Replacements in a minibinder against a Deinococcus cupin domain-containing protein

Target: MHDLPTLSLFGSRPPVGKPIPARPIQRASIVALMALLAGAASAQAPGVTLRAGHANLFTGQPAEINVEQDVLELAPGACTGVHEHGGPGLETVISGTITVDTRGETSRRTVRAGQMYVIPVGVVHNVCNPGRVPAVFTAALLLPRGAAAVTPR

Starting binder: MSKKELREKMKEIFKKLGFSEDSIDEFVDVLEEAQEEFGYSDEDMIEIAKDIAEHIRKAQEEAQ

Predicted structure:
């Protein structure tokens, strides 16, 4: 049990004003939402390609989570740019290698194919491909109602 | 079900992908925190874990 409530993986999230009526989990897969999850930013960032994306809305009580998931490709030397997420990111490197630079930390994290890592909500970071081949990784963002998938910083 | 049983079920979902137990523990810790914070049922948590795992599996398949 991690006892860091002010720095929990969900951090400070937008107020949830009213309980959402109970209903079954929405199982409809939304066709790739490239524009919603850094998709537009990825299309603008040099060497960053959104290979796939989708989102599933889970309507539990009292709140809902939108699970937005992407497959991103970074060309050699490319970076996502400095940003944060409105929910925690569960990320997996599929091929190649990435580095994660986190604001406020002195050391860079290197994540290789077959490794997973978590980015807590609101943590400002930059992901880069330091290698000579494309790097491919997935991201699953657990977004509470009203939370932005990507906020440039 | 018990917290221990749910945790093991979620871990089994990710183990099928071939990741280390330490990596899987990191993901499941986030999922447990989500359940606690948002009050999701055990079944909802299993469905969320499956959704994430399927996304990773598809990406692995395309990389093969």
């Amino acid at each position: 049990m991690h006892d860091l409530p002010t720095l929990s993986l969900f951090g400070s999230r937008p107020p949830v004003g009213k309980p959402i009526p109970a209903r079954p989990i929405q199982r409809a897969s939304i066709v790739a939402l490239m524009a919603l999850l850094a998709g537009a930013a990825s299309a603008q960032a040099p060497g960053v390609t959104l290979r796939a994306g989708h989102a599933n809305l889970f309507t539990g009580q009292p709140a809902e989570i939108n699970v937005e998931q992407d497959v991103l490709e970074l060309a050699p030397g490319a970076c996502t740019g400095v940003h944060e997420h409105g929910g925690p990111g569960l990320e997996t490197v599929i091929s190649g290698t990435i580095t994660v630079d986190t604001r406020g930390e002195t050391s860079r994290r290197t994540v290789r194919a077959g490794q997973m890592y978590v980015i807590p909500v609101g943590v400002v970071h930059n992901v880069c491909n330091p290698g000579r081949v494309p790097a491919v990784f997935t991201a699953a963002l657990l977004l509470p109602r009203g939370a932005a998938a990507v906020t440039p910083r | 079900m018990s917290k221990k049983e749910l945790r093991e079920k979620m871990k089994e979902i990710f183990k099928k992908l071939g990741f280390s137990e330490d990596s899987i523990d990191e993901f499941v810790d986030v999922l447990e925190e989500a359940q606690e914070e948002f009050g999701y049922s055990d079944e909802d948590m299993i469905e969320i874990a499956k959704d994430i795992a399927e996304h990773i599996r598809k990406a692995q398949e395309e990389a093969q």

All structures and binding effects here are model predictions, and experiments might show something different.

The first mutant changes the binder's Ile56 to Phe and is predicted to bind the target worse. In helix 3, Ile56 rests against the target's Thr92. The ring keeps that contact and reaches the target's Leu90, Thr138 and Ala140, but the binder's Tyr40 loses the target's Phe58 and Gly60. The extra bulk may gain local contact at the expense of fit elsewhere. The starting design stays.

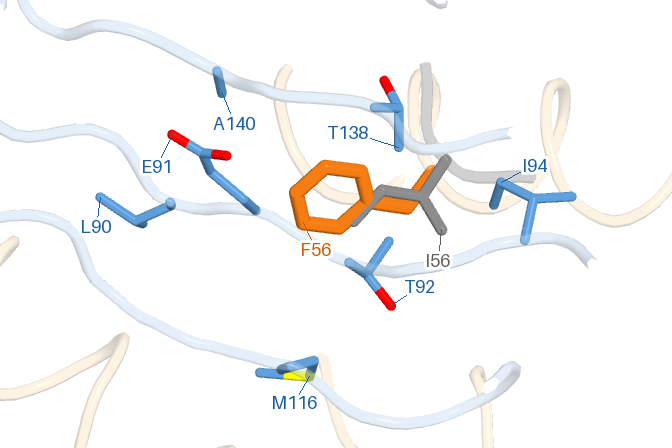
Ile56 to Phe near the target's Leu90, Thr92, Thr138 and Ala140, with the old side chain gray, the new one orange and target residues blue. These views use one predicted model apiece and draw its polar contacts as dashes; a bond that most other predictions lack is treated as absent in the text.

With Ala34 to Leu and His55 to Asn, the binder's hold is predicted to tighten. Leu34, in helix 2, keeps alanine's contact with the target's Phe10 and adds its Ile65, another nonpolar partner. Asn55, in helix 3, still meets the target's His54 and Gln69 but gives up histidine's contacts with Asp70 and Thr138, including a hydrogen bond to the Asp70 backbone. A small amide may suit these polar neighbors, though either replacement could explain the gain. Both are carried forward.

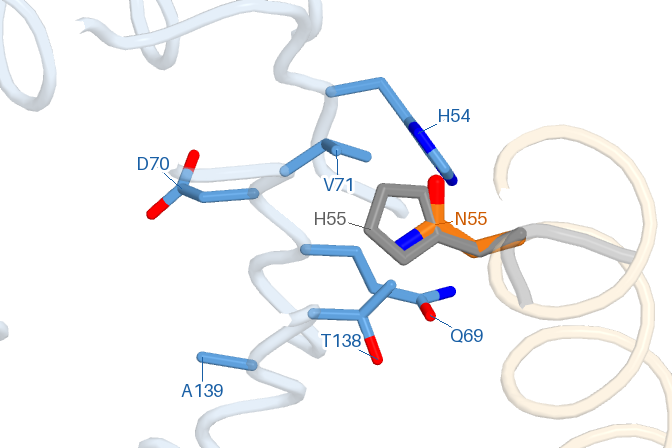
His55 to Asn beside the target's His54, Gln69, Asp70 and Thr138.

Changing Tyr40 to Leu leaves the design a stronger binder in the prediction. From the loop between helices 2 and 3, tyrosine touches the target's Ile65 and hydrogen bonds to the backbone of its Ala63 and Ile65. Leucine keeps only the nonpolar contact. However, the binder's Phe38 gains a backbone hydrogen bond with the target's Gln61 and contact with Ile65, while the binder's Leu34 reaches the target's Leu142. A smaller side chain seems to let this region settle more closely. This is now the best design so far.

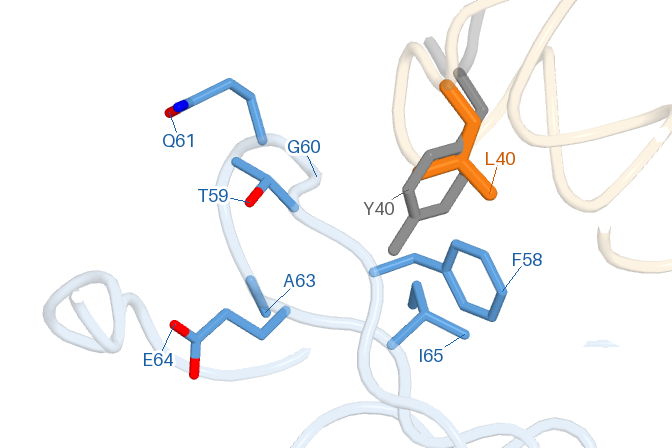
Tyr40 to Leu among the target's Phe58, Gln61, Ala63 and Ile65.

Relative to the best design so far, a mutant with Phe19 to Ile, Ile52 to Phe and Ala59 to Phe is predicted to bind worse. At loop position 19, isoleucine keeps the target's Met116 but loses its Thr92 and Gly114. In helix 3, Phe52 spreads from the target's Ala140 to Val67, Gln69 and Leu90, and Phe59 adds the target's Ala52 to Val71 and Ile94. The lost ring or crowding by the new ones could be responsible, and none of the replacements is kept.

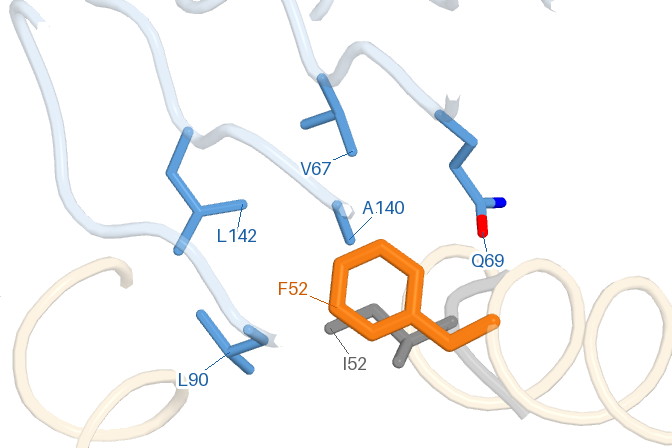
Ile52 to Phe near the target's Val67, Gln69, Leu90 and Ala140.

Carrying Leu34 to Tyr and Ala59 to Ser, the binder forms a predicted interaction that roughly matches that of the best design so far. Tyr34 trades the target's Phe10 for Pro88, keeps Ile65 and Leu142, and hydrogen bonds to the Leu142 backbone. The more polar Ser59 stays on the target's Ile94 but leaves Val71. Gains and losses may cancel, and neither replacement is adopted.

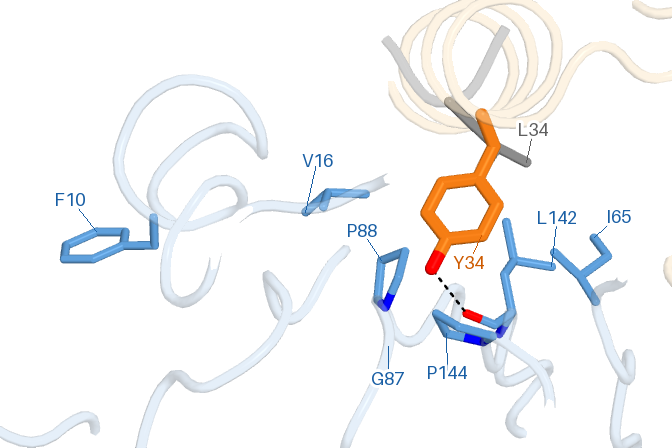
Leu34 to Tyr among the target's Phe10, Ile65, Pro88 and Leu142.

The mutant with Ser23 to Asp, Leu34 to Ala and Glu37 to Ile is predicted to bind better. All lie in helix 2. Asp23 keeps serine's contact with the target's Met116 and adds a hydrogen bond to its backbone, a natural role for a carboxylate. Ala34, the starting residue again, touches only the target's Phe10. Glu37 merely grazes the target's Arg13 and Gln61, whereas Ile37 lies against Phe10, plausibly a better use of a position near an aromatic ring. The credit cannot be divided, but leucine at 34 appears dispensable in this combination. This becomes the best design so far.

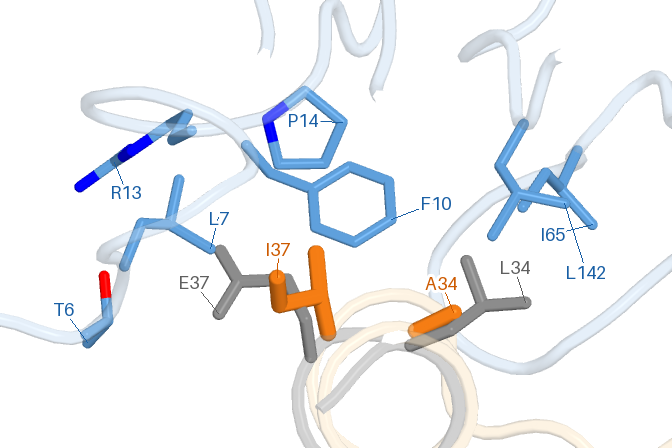
Leu34 to Ala and Glu37 to Ile near the target's Phe10, Arg13, Ile65 and Leu142.

When Asp23 to Asn, Leu40 to Phe and Gln60 to Arg are present, the modelled hold loosens greatly. Asn23 retains the hydrogen bond to the target's Met116 backbone, and Arg60, in helix 3, touches the target's Ile94 as glutamine does. Phe40 adds the target's Thr59 and Gly60 to Phe58 and Ile65, while the binder's Phe38 loses the target's Glu64. A ring at 40 is suspect given the result with tyrosine, but the other replacements both alter charge and could also matter. The mutant is dropped.

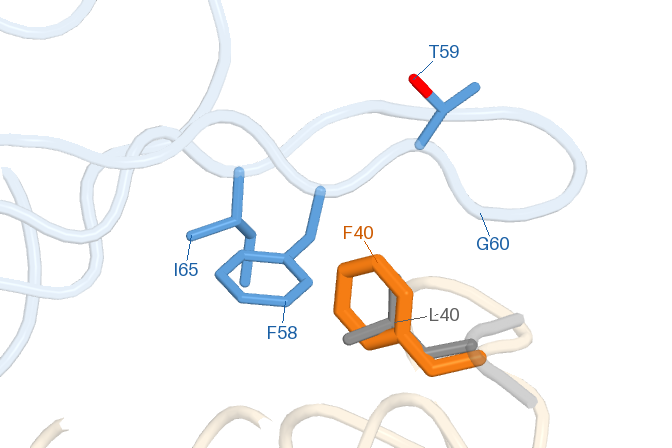
Leu40 to Phe beside the target's Phe58, Thr59, Gly60 and Ile65.

Swapping Ser20 to Ala and Phe38 to Tyr leaves an about equally good predicted binder. Loop position 20 has no lasting contact with the target either way. In helix 2, Tyr38 preserves phenylalanine's contacts with the target's Phe10, Ala63, Glu64, Ile65 and Pro144 and the backbone bond with Gln61, and adds Pro14. This largely nonpolar site seems to accept either ring, so the best design so far is unchanged.

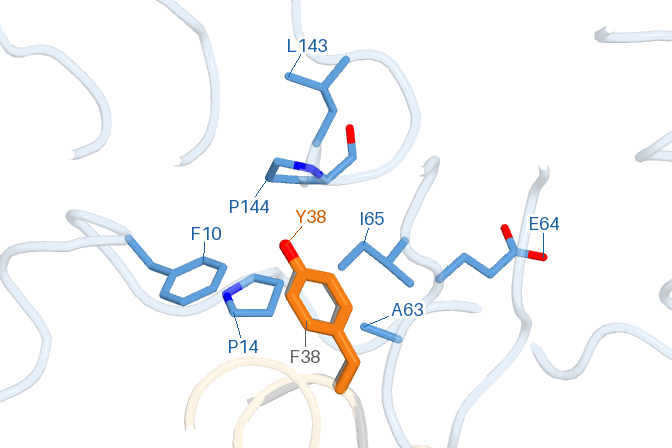
Phe38 to Tyr among the target's Phe10, Pro14, Ala63, Ile65 and Pro144.

Against the best design so far, Ile48 to Met is expected to bind about the same. Both side chains reach from helix 3 to the target's Phe58 and Val67, although the binder's Asp51 no longer leans on the target's His54. A flexible side chain of similar size apparently covers this hydrophobic patch just as well. Ile48 stays.

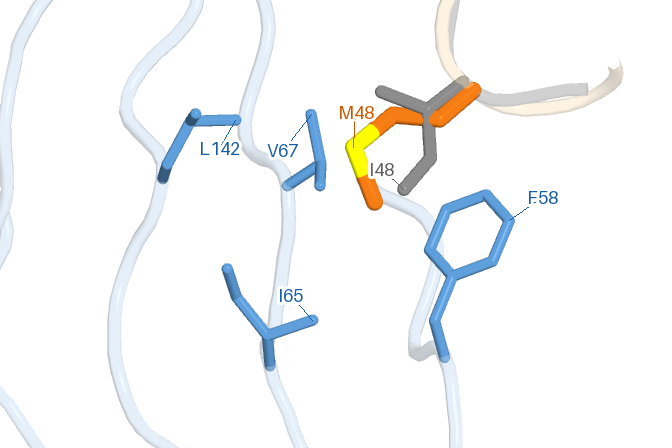
Ile48 to Met beside the target's Phe58 and Val67.

With Phe19 to His, Asp23 to Leu and Ile48 to Tyr, the computed interaction is far weaker than that of the best design so far. His19 keeps the target's Gly114 and Met116 but loses Thr92. Leu23 touches the target's Gln115 and Met116, yet its side chain cannot form aspartate's hydrogen bond. Tyr48 adds the target's Leu142 to Phe58 and Val67. The lost bond, a more polar ring at 19 and extra bulk at 48 are all possible causes. None is carried forward.

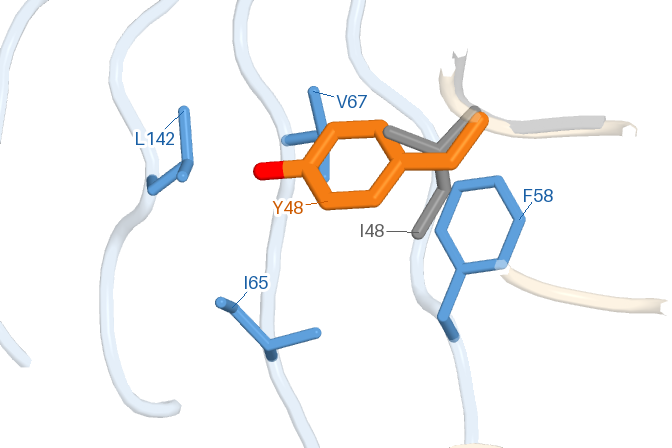
Ile48 to Tyr near the target's Phe58, Val67 and Leu142.

The mutant with Glu26 to Ala, Glu33 to Val and Glu47 to His is predicted to bind about as well. In helix 2, Ala26 nearly loses touch with the target's Val118, and Val33 stays on the target's Phe10 while giving up hydrogen bonds to Ser8 and the Leu9 backbone. In helix 3, His47 meets the target's Phe58 as glutamate does. These glutamates and their bonds seem to contribute little overall, perhaps because water competes for them. The best design so far stands.

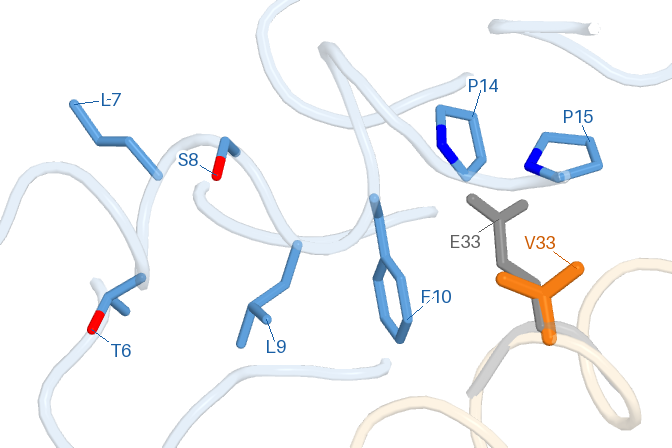
Glu33 to Val beside the target's Ser8, Leu9 and Phe10.

Once Leu40 to Trp is made, the predicted hold loosens sharply. Tryptophan keeps the target's Ile65 and hydrogen bonds to its Ala63 backbone, but loses Phe58. The binder's Phe38 also loses the target's Glu64 and the backbone bond with Gln61, the bond that appeared when leucine replaced tyrosine. As a lone replacement, this supports the inference that a large ring at 40 keeps the loop from seating well. Leu40 stays.

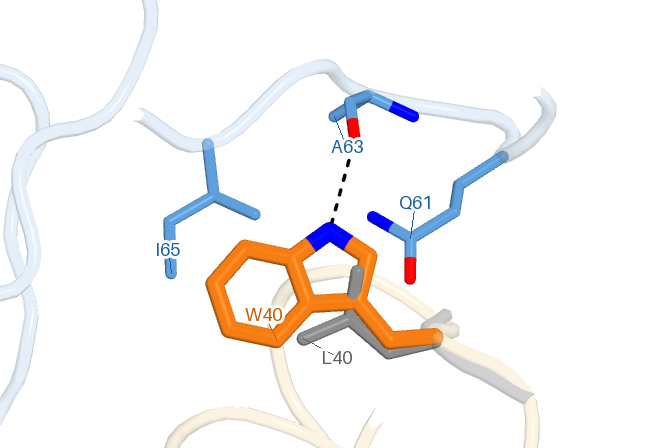
Leu40 to Trp near the target's Gln61, Ala63 and Ile65, with the old binder laid onto the new pose.

Introducing Ile24 to Met, Phe27 to Ala and Leu31 to Thr, all in helix 2, gives a weaker predicted binder. Position 24 goes from brushing the target's Met116 to no stable contact. Ala27 keeps the target's Leu90 and Met116 but cannot reach Glu91 and Val118 as the ring does. Thr31 loses the target's Leu90, and the binder's Val30 slips off Leu90 and Val118. Thinner hydrophobic cover over these strands is the likely cost, though no single replacement can be blamed. The mutant is set aside.

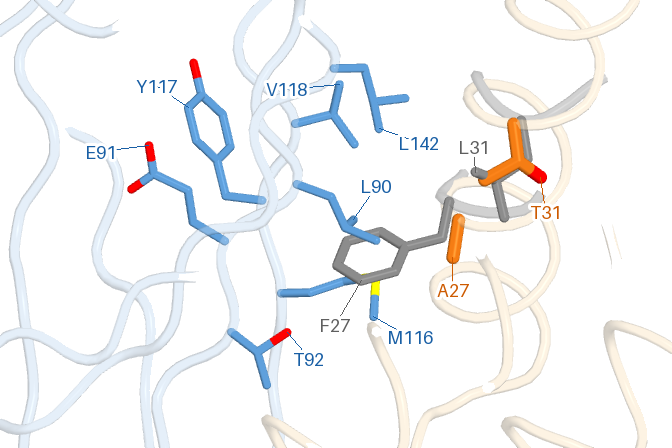
Phe27 to Ala and Leu31 to Thr facing the target's Leu90, Glu91, Met116 and Val118.

Compared with the best design so far, Phe27 to Ile with Ile48 to Phe is expected to bind worse. Ile27 retains only the target's Met116, and the binder's Leu31 comes away from the target's Leu90. Phe48 extends beyond the target's Phe58 and Val67 to Ile65 and Leu142. Those additions either fail to make up for the ring lost at 27 or introduce crowding of their own. Neither replacement is kept.

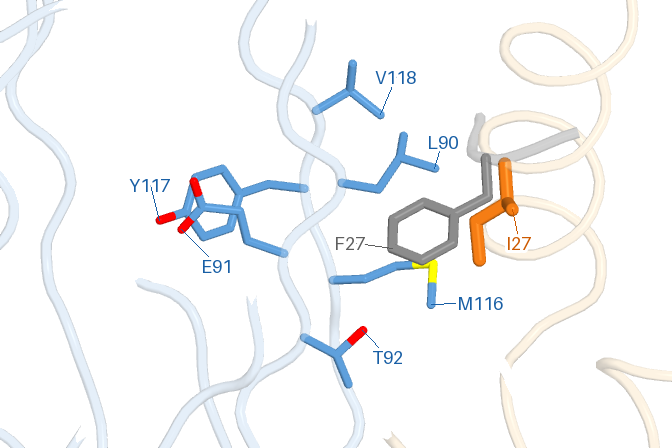
Phe27 to Ile near the target's Leu90, Glu91, Met116 and Val118.

Bearing Ile24 to Tyr, Gly39 to Leu and Ile56 to Thr, the binder makes a much weaker modelled interaction than the best design so far. Tyr24 gains firmer contact with the target's Met116, and the smaller, more polar Thr56 still touches its Thr92. In the loop, Leu39 rests on the target's Gln61 but lacks glycine's backbone hydrogen bond to it, and the binder's Leu40 loses the target's Phe58. Glycine may allow a turn that leucine resists, although this mutant does not isolate that effect. It is discarded.

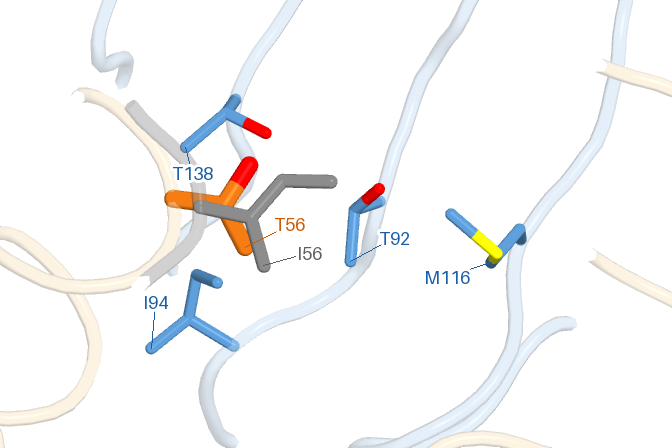
Ile56 to Thr near the target's Thr92, Ile94 and Thr138.

The mutant with Phe27 to Met, Phe38 to Met and Ile56 to Met is predicted to bind far worse. Met27 holds only the target's Met116. Met38 keeps most of the ring's partners and adds a backbone bond with the target's Ala63, but loses Glu64. Met56 only skims the target's Thr92, Ile94 and Thr138. Flexible chains may fill these sites less snugly than rings and a branched side chain do, and none is adopted.

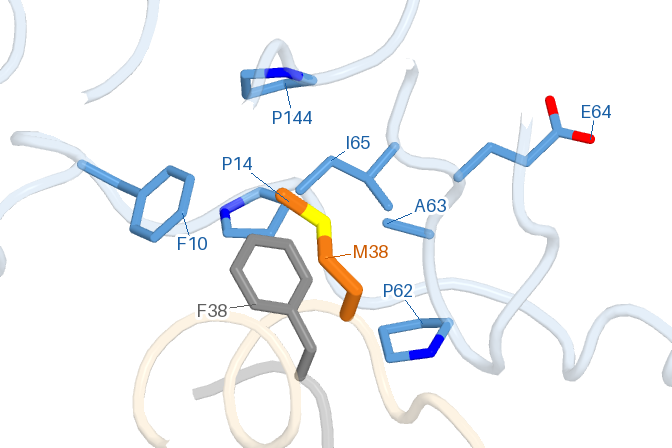
Phe38 to Met among the target's Phe10, Ala63, Glu64, Ile65 and Pro144.

The best design overall carries Ser23 to Asp, Glu37 to Ile, Tyr40 to Leu and His55 to Asn, with Ala34 back as it began. It is predicted to bind far better than the starting design, and its modelled interface is confident.

Final binder: MSKKELREKMKEIFKKLGFSEDDIDEFVDVLEEAQEIFGLSDEDMIEIAKDIAENIRKAQEEAQ

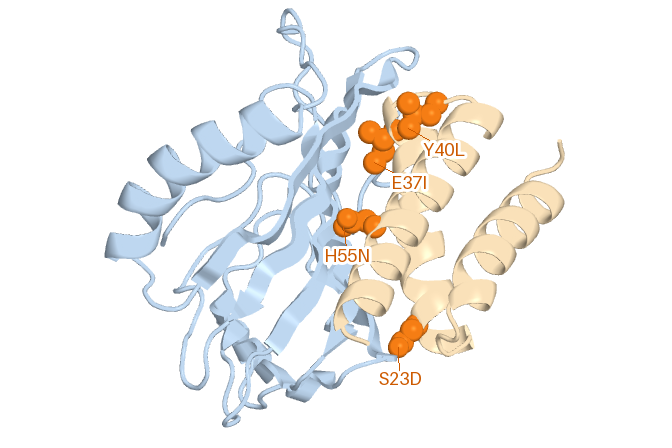
The whole final complex, with the target pale blue, the binder pale orange and the side chains that differ from the start as orange spheres.

The predictions favor hydrophobic cover of the target's strands with side chains of fitting size. On the binder, that means Phe19 and Phe27, with Val30 and Leu31, over the target's Leu90, Thr92, Met116 and Val118. It also means an aromatic ring at 38, alongside Ala34 and Ile37, at the target's Phe10. Helix 3 appears to suit Ile or Met at 48, against the target's Phe58 and Val67, and Ile at 52 and 56, against its Ala140 and Thr92. Support for many of these choices comes from combined replacements and is tentative.

The clearest preference is for leucine over a large ring at binder position 40, next to Gly39, where the binder's backbone bonds to the target's Gln61. The favored design also places small polar side chains at polar partners, with Asp23 at the target's Met116 backbone, Asp51 at its His54, Asn56 and Gln69, and Asn55 at Gln69. Binder positions 26, 33 and 47 look tolerant. The predictions argue against Tyr or Trp at 40, Phe at 56 and, less directly, removing the rings at 19 and 27, and they give no reason to trust an added contact that disturbs the surrounding fit.